Engineer: The binder covers a strand edge, parts of two helices and the nearby loops on a Methanolobus protein containing a Phage-Barnase-EndoU-ColicinE5/D-RelE like nuclease 3 domain.

Target: MKDMDIYTFGKILSEIKIDDIEESDHFIDRDRVRLRMGIENLYVFINRNTPVAILKQSTGKFKVMYEYSKEYDLSIVFSVKQRNPLKLILVTCFKEYSKERIR

Starting 79-residue minibinder: QPPGYTYVHARNAGPDRLRLAFYRSNGESAWIRTYEVPREFVDPSFLALVAEAERLGAAGDYERARRVADELEARIRAQ

The predicted pose of the binder on its target:
Amino acid sequence: MKDMDIYTFGKILSEIKIDDIEESDHFIDRDRVRLRMGIENLYVFINRNTPVAILKQSTGKFKVMYEYSKEYDLSIVFSVKQRNPLKLILVTCFKEYSKERIR
Amino acid sequence: QPPGYTYVHARNAGPDRLRLAFYRSNGESAWIRTYEVPREFVDPSFLALVAEAERLGAAGDYERARRVADELEARIRAQ
Repeated sequence: MKDMDIYTFGKILSEIKIDDIEESDHFIDRDRVRLRMGIENLYVFINRNTPVAILKQSTGKFKVMYEYSKEYDLSIVFSVKQRNPLKLILVTCFKEYSKERIR
Repeated sequence: QPPGYTYVHARNAGPDRLRLAFYRSNGESAWIRTYEVPREFVDPSFLALVAEAERLGAAGDYERARRVADELEARIRAQ
């Protein structure tokens, strides 16, 4: 598999199951503690919310931005490990000011 | 923002409500606007336009896909 376009990634994300997601060492070691959110919490959040933006950072790597509050977005970075069966690596997750979004 | 992929995705938002997400992408970024509408607002005429927008986007006719999506959003705002 060479590359995944942003449209295909968006559809994959809309149908994601918790078993399709694998936590990275970075997420386990840092983000879970800092945010007090594990994979189960994030999956519920993803399932209940629609992104405001998706940015392709590199081949198979996508930043997904969700409105978290009036002031902050929650950004989740996924890396596509494989497609059949689907596995996404949850690379990192963090809050950032929503005013930094362009459109 | 240059035109690109456009599609519309519907999800349940409550017993009688749907959440409609309008994805607009230039291939490197996608921006999504969402609306909540009564379920009955999404009638067969609306669904036909959703399908048309998706077909046009898949065929690479991004300009026409955008126009159909704009029409759908206009219908929501006129409500």

Analyst: All structures and binding effects here come from computation, and none is an experimental finding.

Engineer: What happens with Y5K and R19E? Binder Tyr5 rests against target Tyr7, while Arg19 grazes target Arg48 and Thr50.

Analyst: Predicted binding is weaker, and no reliable pose emerges. Losing the aromatic contact may matter, though the charge reversal could too.

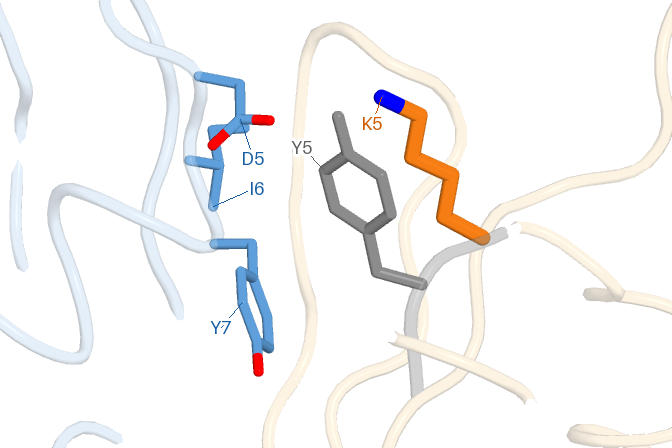
Y5K near target Asp5, Ile6 and Tyr7, with the old side chain gray, the new orange and the target blue. Dashes in these pictures mark polar contacts in a single prediction; only those that persist from model to model count as bonds in the text.

Engineer: And S29I with I32V? Ser29 skims target Ile6, Ile54 and Leu55. Ile32 lies against target Pro51, Val52 and Ala53, pairing backbones with Val52.

Analyst: Predicted affinity decreases, leaving the pose uncertain. Either change could disturb the binder's third strand, which pairs with the target's.

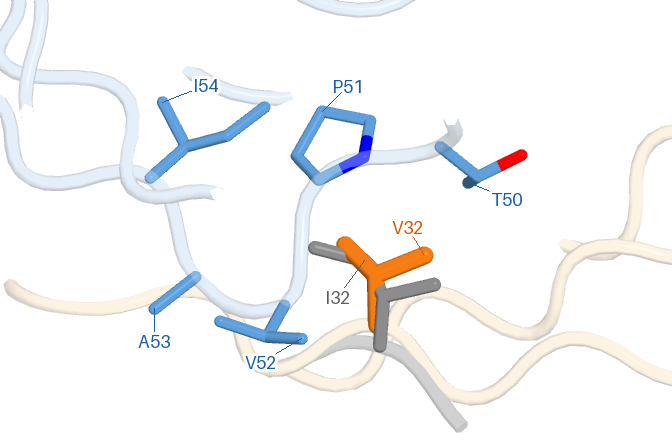
I32V beside target Thr50 through Ile54.

Engineer: What about S25A and F46I? Ser25 brushes target Ile6, and Phe46 has no lasting target contact.

Analyst: The modelled interaction gets stronger, so this becomes the baseline. Neither new residue holds the target. Binder Tyr5 gains a hydrogen bond to target Tyr7's backbone, but the cause is unclear.

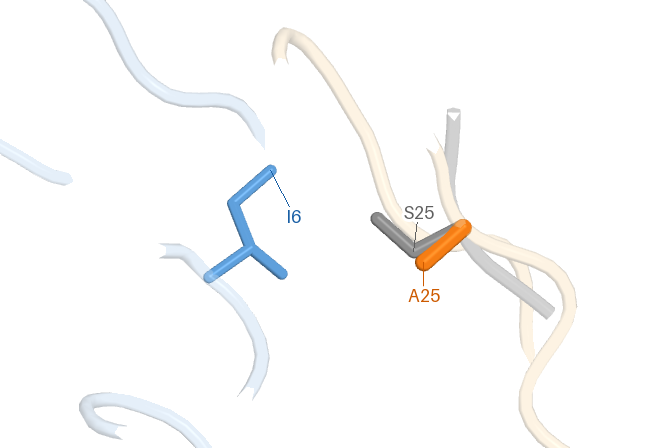
S25A near target Ile6.

Engineer: Y7F and A58E? Binder Tyr7 leans on target Tyr7, which Ala58 only grazes.

Analyst: Predicted affinity is essentially unchanged, and the baseline stays. Phe7 meets target Tyr7 and Gly10, while Glu58 forms a backbone hydrogen bond to target Tyr7 and a salt bridge with target Lys11. Added contacts need not bring a net gain.

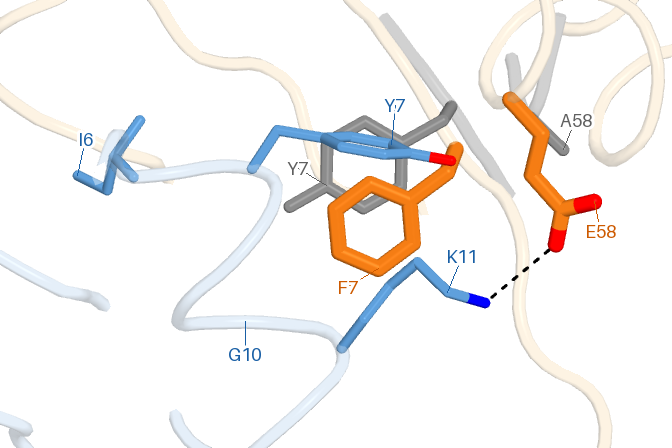
Y7F and A58E beside target Ile6, Tyr7, Gly10 and Lys11.

Engineer: Suppose that same Ala58 takes A58G, alongside R11Q. Arg11 hydrogen-bonds to target Asn47's backbone.

Analyst: The mutant is predicted to bind more weakly, without a dependable pose. Glutamine may lack arginine's reach, and glycine may loosen the binder's helix.

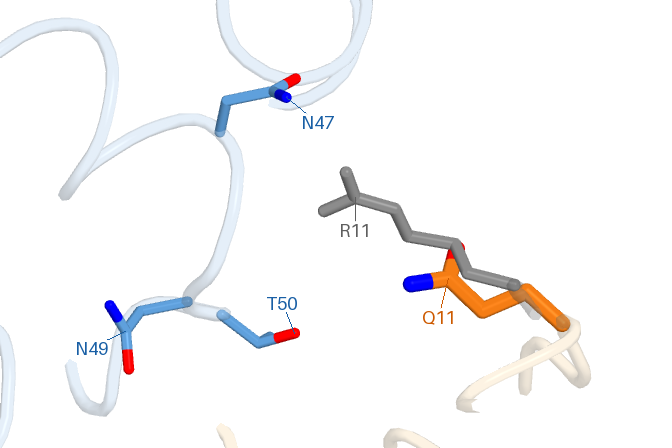
R11Q near target Asn47, Asn49 and Thr50.

Engineer: How does Y7F fare with H9L? Binder Tyr7 contacts target Tyr7, while His9 makes no steady contact.

Analyst: Predicted affinity increases, and both changes carry forward. Phe7 keeps the contact, and Leu9 settles against target Gly10 and Lys11. Binder Arg11 gains a hydrogen bond to target Asn47, although binder Tyr5 lets go. Leucine plausibly covers the helix surface exposed at the glycine.

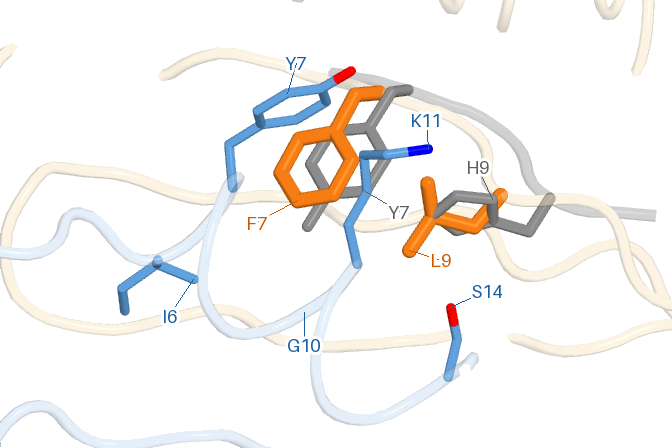
Y7F and H9L near target Tyr7, Gly10, Lys11 and Ser14.

Engineer: Now F7M and A30G. Phe7 sits against target Tyr7. Ala30 touches target Ile6 and pairs backbones with target Ile54.

Analyst: Predicted binding is much weaker, with no trustworthy pose. Both substitutions add flexibility, probably at the expense of packing and strand pairing.

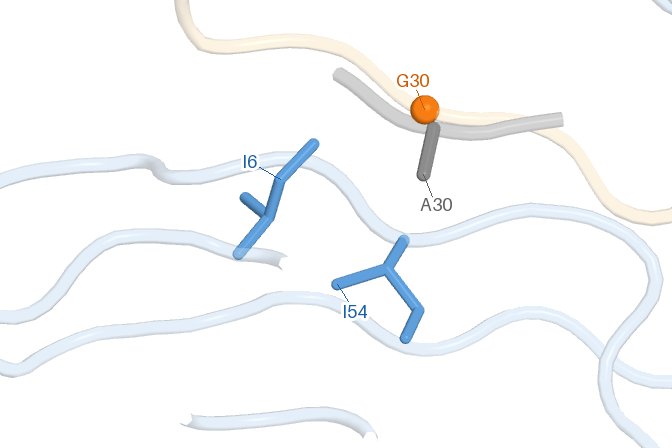
A30G beside target Ile6 and Ile54.

Engineer: What if that Phe7 takes F7G, together with R19P? Arg19 hydrogen-bonds to target Arg48's backbone.

Analyst: Predicted affinity decreases sharply, and the pose is unresolved. Glycine removes the ring and proline lacks a backbone NH, so either could undermine the binder's sheet.

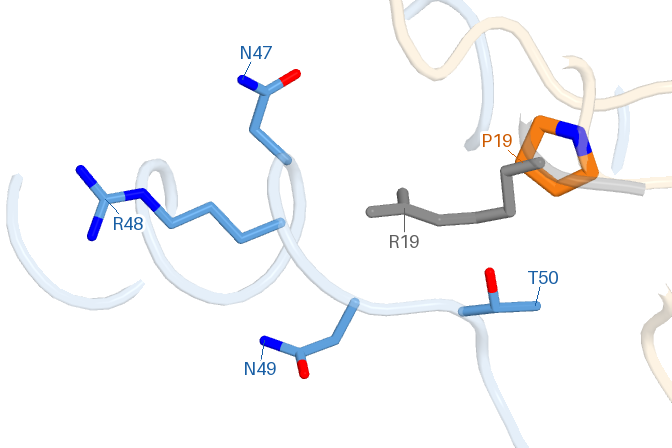
R19P near target Asn47 through Thr50.

Engineer: And S29I with E54Q? Ser29 still skims target Ile6, Ile54 and Leu55, and Glu54 forms a salt bridge with target Lys11.

Analyst: The modelled interaction gets far weaker, with no settled pose. Glutamine cannot pair charges with lysine. Both Ile29 mutants lose ground, so bulk there is also suspect.

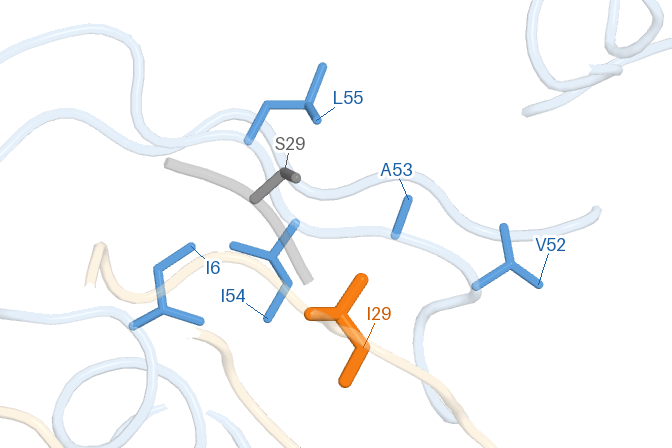
S29I laid onto the earlier design's pose, near target Ile6 and Val52 through Leu55.

Engineer: Consider L9W and G27I. Leu9 covers target Gly10 and Lys11, and Gly27 brushes target Ile6 and Lys56.

Analyst: Predicted binding holds about level, so neither is kept. Trp9 also reaches target Ser14, while Ile27 remains peripheral. Binder Arg11 and Arg19 lose hydrogen bonds, perhaps offsetting the extra coverage.

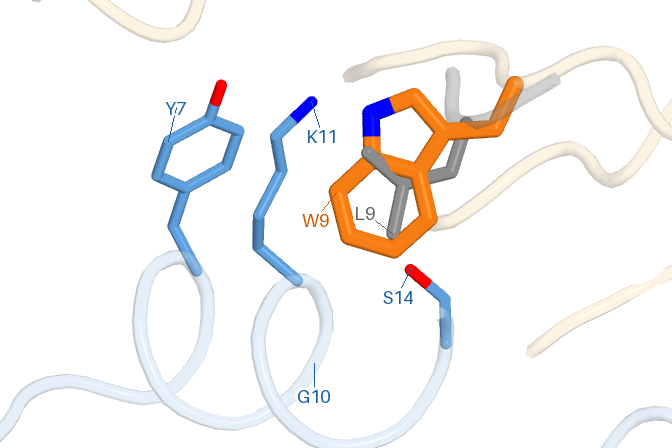
L9W beside target Tyr7, Gly10, Lys11 and Ser14.

Engineer: F7L and D16S? Phe7 rests on target Tyr7, and Asp16 has no stable target contact.

Analyst: Predicted affinity is lower. Leu7 touches target Tyr7 and Lys11, and Ser16 stays unengaged. A flat ring may fit better than leucine, although the loop change could contribute.

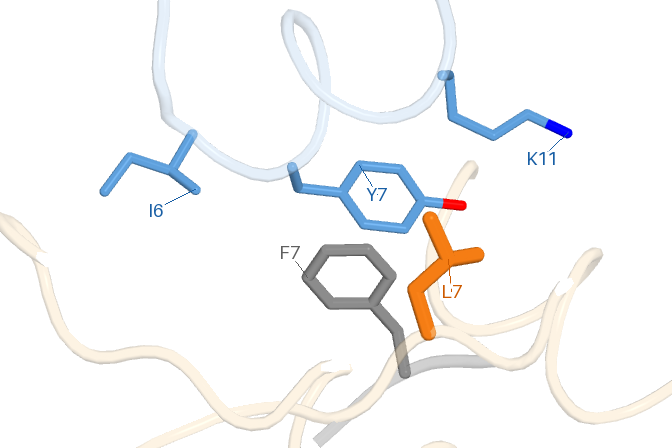
F7L near target Ile6, Tyr7 and Lys11.

Engineer: What of Y23F and A30S? Tyr23 grazes target Gly10 and Ile54. Ala30 meets target Ile6 and bonds to target Ile54's backbone.

Analyst: This mutant is predicted to bind much more weakly, and its placement is uncertain. Serine may be too polar beside isoleucine, or tyrosine's hydroxyl may matter.

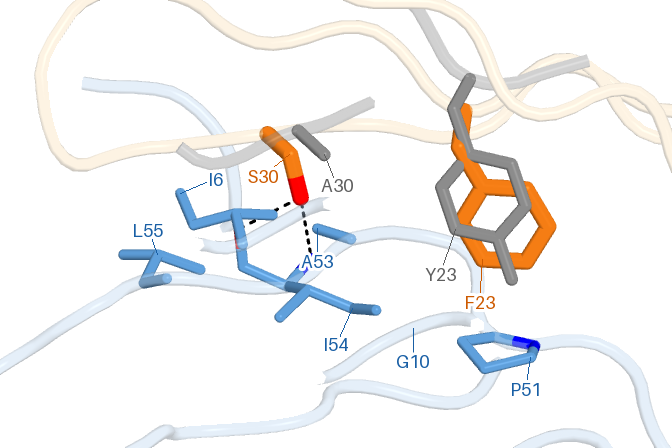
A30S and Y23F near target Ile6, Gly10 and Ile54.

Engineer: How about F41H with A58E? Phe41 keeps no steady target contact, while Ala58 now packs against target Tyr7.

Analyst: Predicted binding is stronger, making this the baseline. His41 stays unengaged, while Glu58 keeps the packing and adds a salt bridge to target Lys11. Charge pairing may help, but A58E brought no net gain earlier with Y7F, so context or His41 may count.

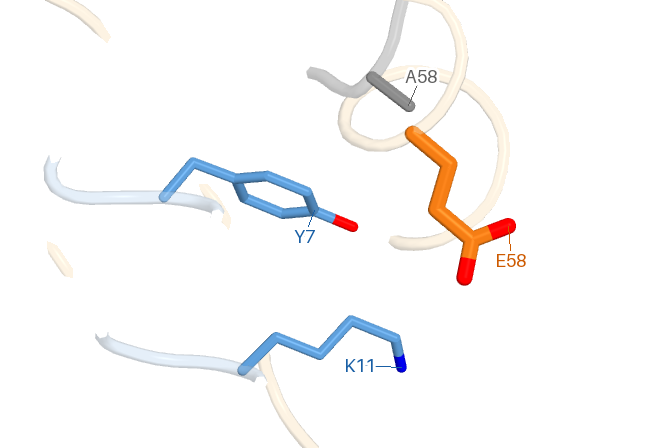
A58E beside target Tyr7 and Lys11.

Engineer: And I32V with A65L? Ile32 still spans target Pro51 through Ala53, and Ala65 has no lasting target contact.

Analyst: Predicted affinity is higher, and both are kept. Val32 gives up target Ala53 but preserves the backbone pairing, and binder Phe7 gains target Ile6. Leu65 makes no steady contact yet, so the reason is unclear. Valine's tolerance here points toward S29I in their earlier pairing.

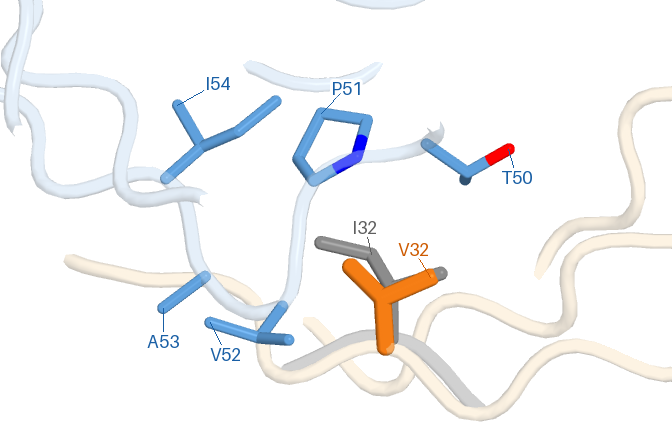
I32V beside target Thr50 through Ile54.

Engineer: What do S29R and E58Q do? Ser29 skims target Ile6, Ile54 and Leu55. Glu58 has a backbone hydrogen bond to target Tyr7 and a salt bridge with target Lys11.

Analyst: The modelled interaction gets much weaker. The binder shifts, with Arg29 merely brushing target Leu55 and Gln58 grazing target Tyr7. Backbone pairing between binder Glu28 and target Lys56 disappears. Bulk at 29, the lost charge, or both may be responsible.

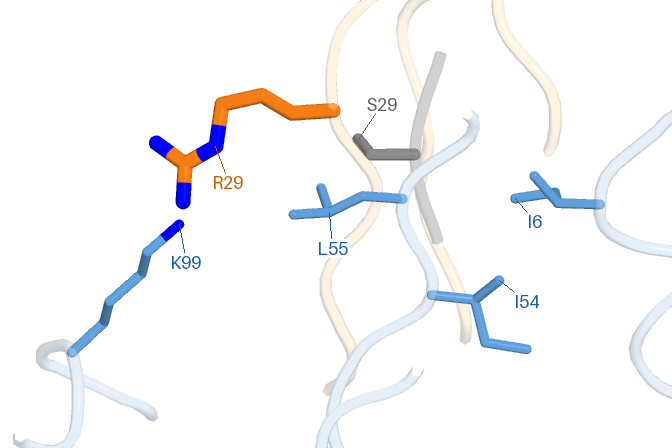
S29R near target Ile6, Ile54, Leu55 and Lys99.

Engineer: N12D and R66S? Neither Asn12 nor Arg66 contacts the target steadily.

Analyst: The mutant is predicted to bind more tightly and becomes the baseline. Both positions remain unengaged. Binder Tyr5 and Tyr62 gain hydrogen bonds to target Tyr7 and Asp5 respectively, and binder Glu54 replaces Glu58 at target Lys11. A more negative binder may suit this lysine-bearing surface.

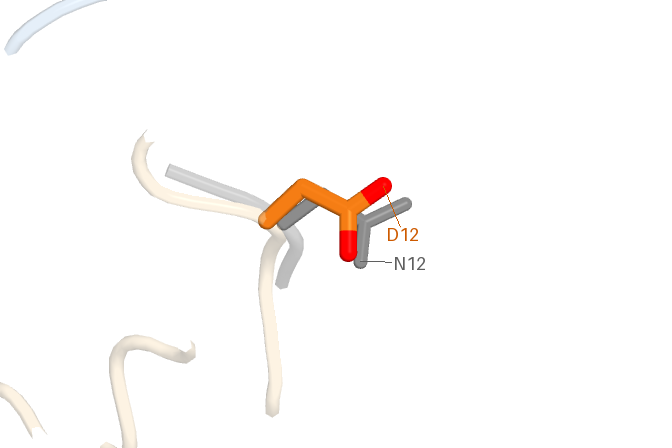
N12D, with no target residue close enough to draw.

Engineer: What follows from Y5H and R11Q? Binder Tyr5 packs against target Tyr7 and bonds to its backbone. Arg11 lies against target Asn47, hydrogen-bonding to it and to target Asn49's backbone.

Analyst: Predicted affinity decreases. His5 loses steady contact, and Gln11 bonds to target Thr50 instead. Both shorter side chains apparently fall short of their former partners.

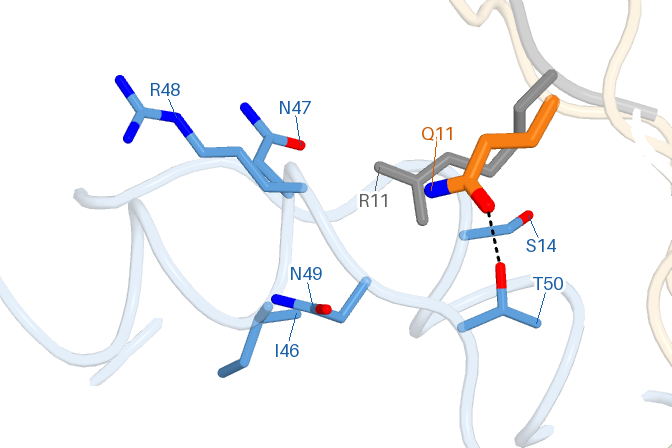
R11Q near target Asn47, Asn49 and Thr50.

Engineer: And Y5A with Y23F? Binder Tyr5 has those same contacts, and Tyr23 now presses against target Ile54.

Analyst: Predicted binding is far weaker. Ala5 still contacts target Tyr7 and Phe23 keeps target Ile54, though binder Arg11 and Arg19 lose hydrogen bonds. The contacts explain this only partly. Both Y23F mutants fare badly, hinting that the hydroxyl matters, but it never changes alone.

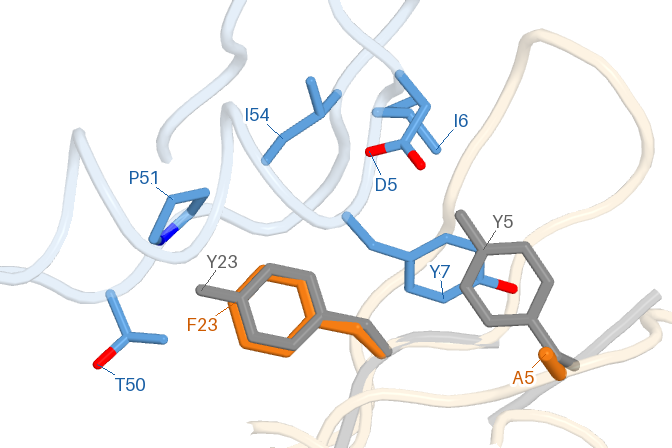
Y23F and Y5A near target Asp5, Ile6, Tyr7 and Ile54.

Engineer: Which design comes out best overall?

Analyst: The one carrying Y7F, H9L, N12D, S25A, I32V, F41H, F46I, A58E, A65L and R66S. Its predicted affinity is far higher than the start's, with a confidently modelled interface.

Sequence: QPPGYTFVLARDAGPDRLRLAFYRANGESAWVRTYEVPREHVDPSILALVAEAERLGEAGDYERLSRVADELEARIRAQ

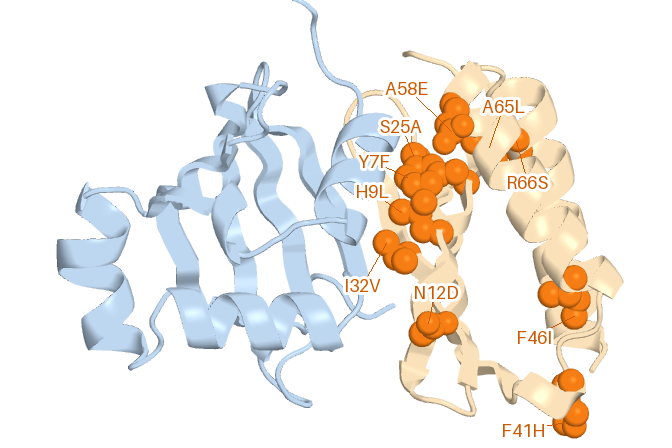
The final complex, with the target pale blue, the binder pale orange and side chains that differ from the start as orange spheres.

Engineer: So what does this target want?

Analyst: The predictions favor backbone pairing from binder Glu28, Ala30 and Val32 to target Lys56, Ile54 and Val52, with binder Tyr23, Trp31 and Thr34 packing along that stretch. Target Tyr7 suits aromatic and nonpolar neighbors, here binder Tyr5, Phe7, Tyr62 and Leu65, and target Gly10 suits a hydrophobe at binder position 9. Arginines at binder positions 11 and 19 reach the backbone of target Asn47 through Asn49, while glutamate at 54 or 58 meets target Lys11.

With the caveat that changes come in pairs, the predictions argue against bulk at binder position 29, glycine or serine at 30, proline at 19, non-aromatic residues at 7, replacing Tyr5 or Tyr23, and removing the charge at 11, 54 or 58.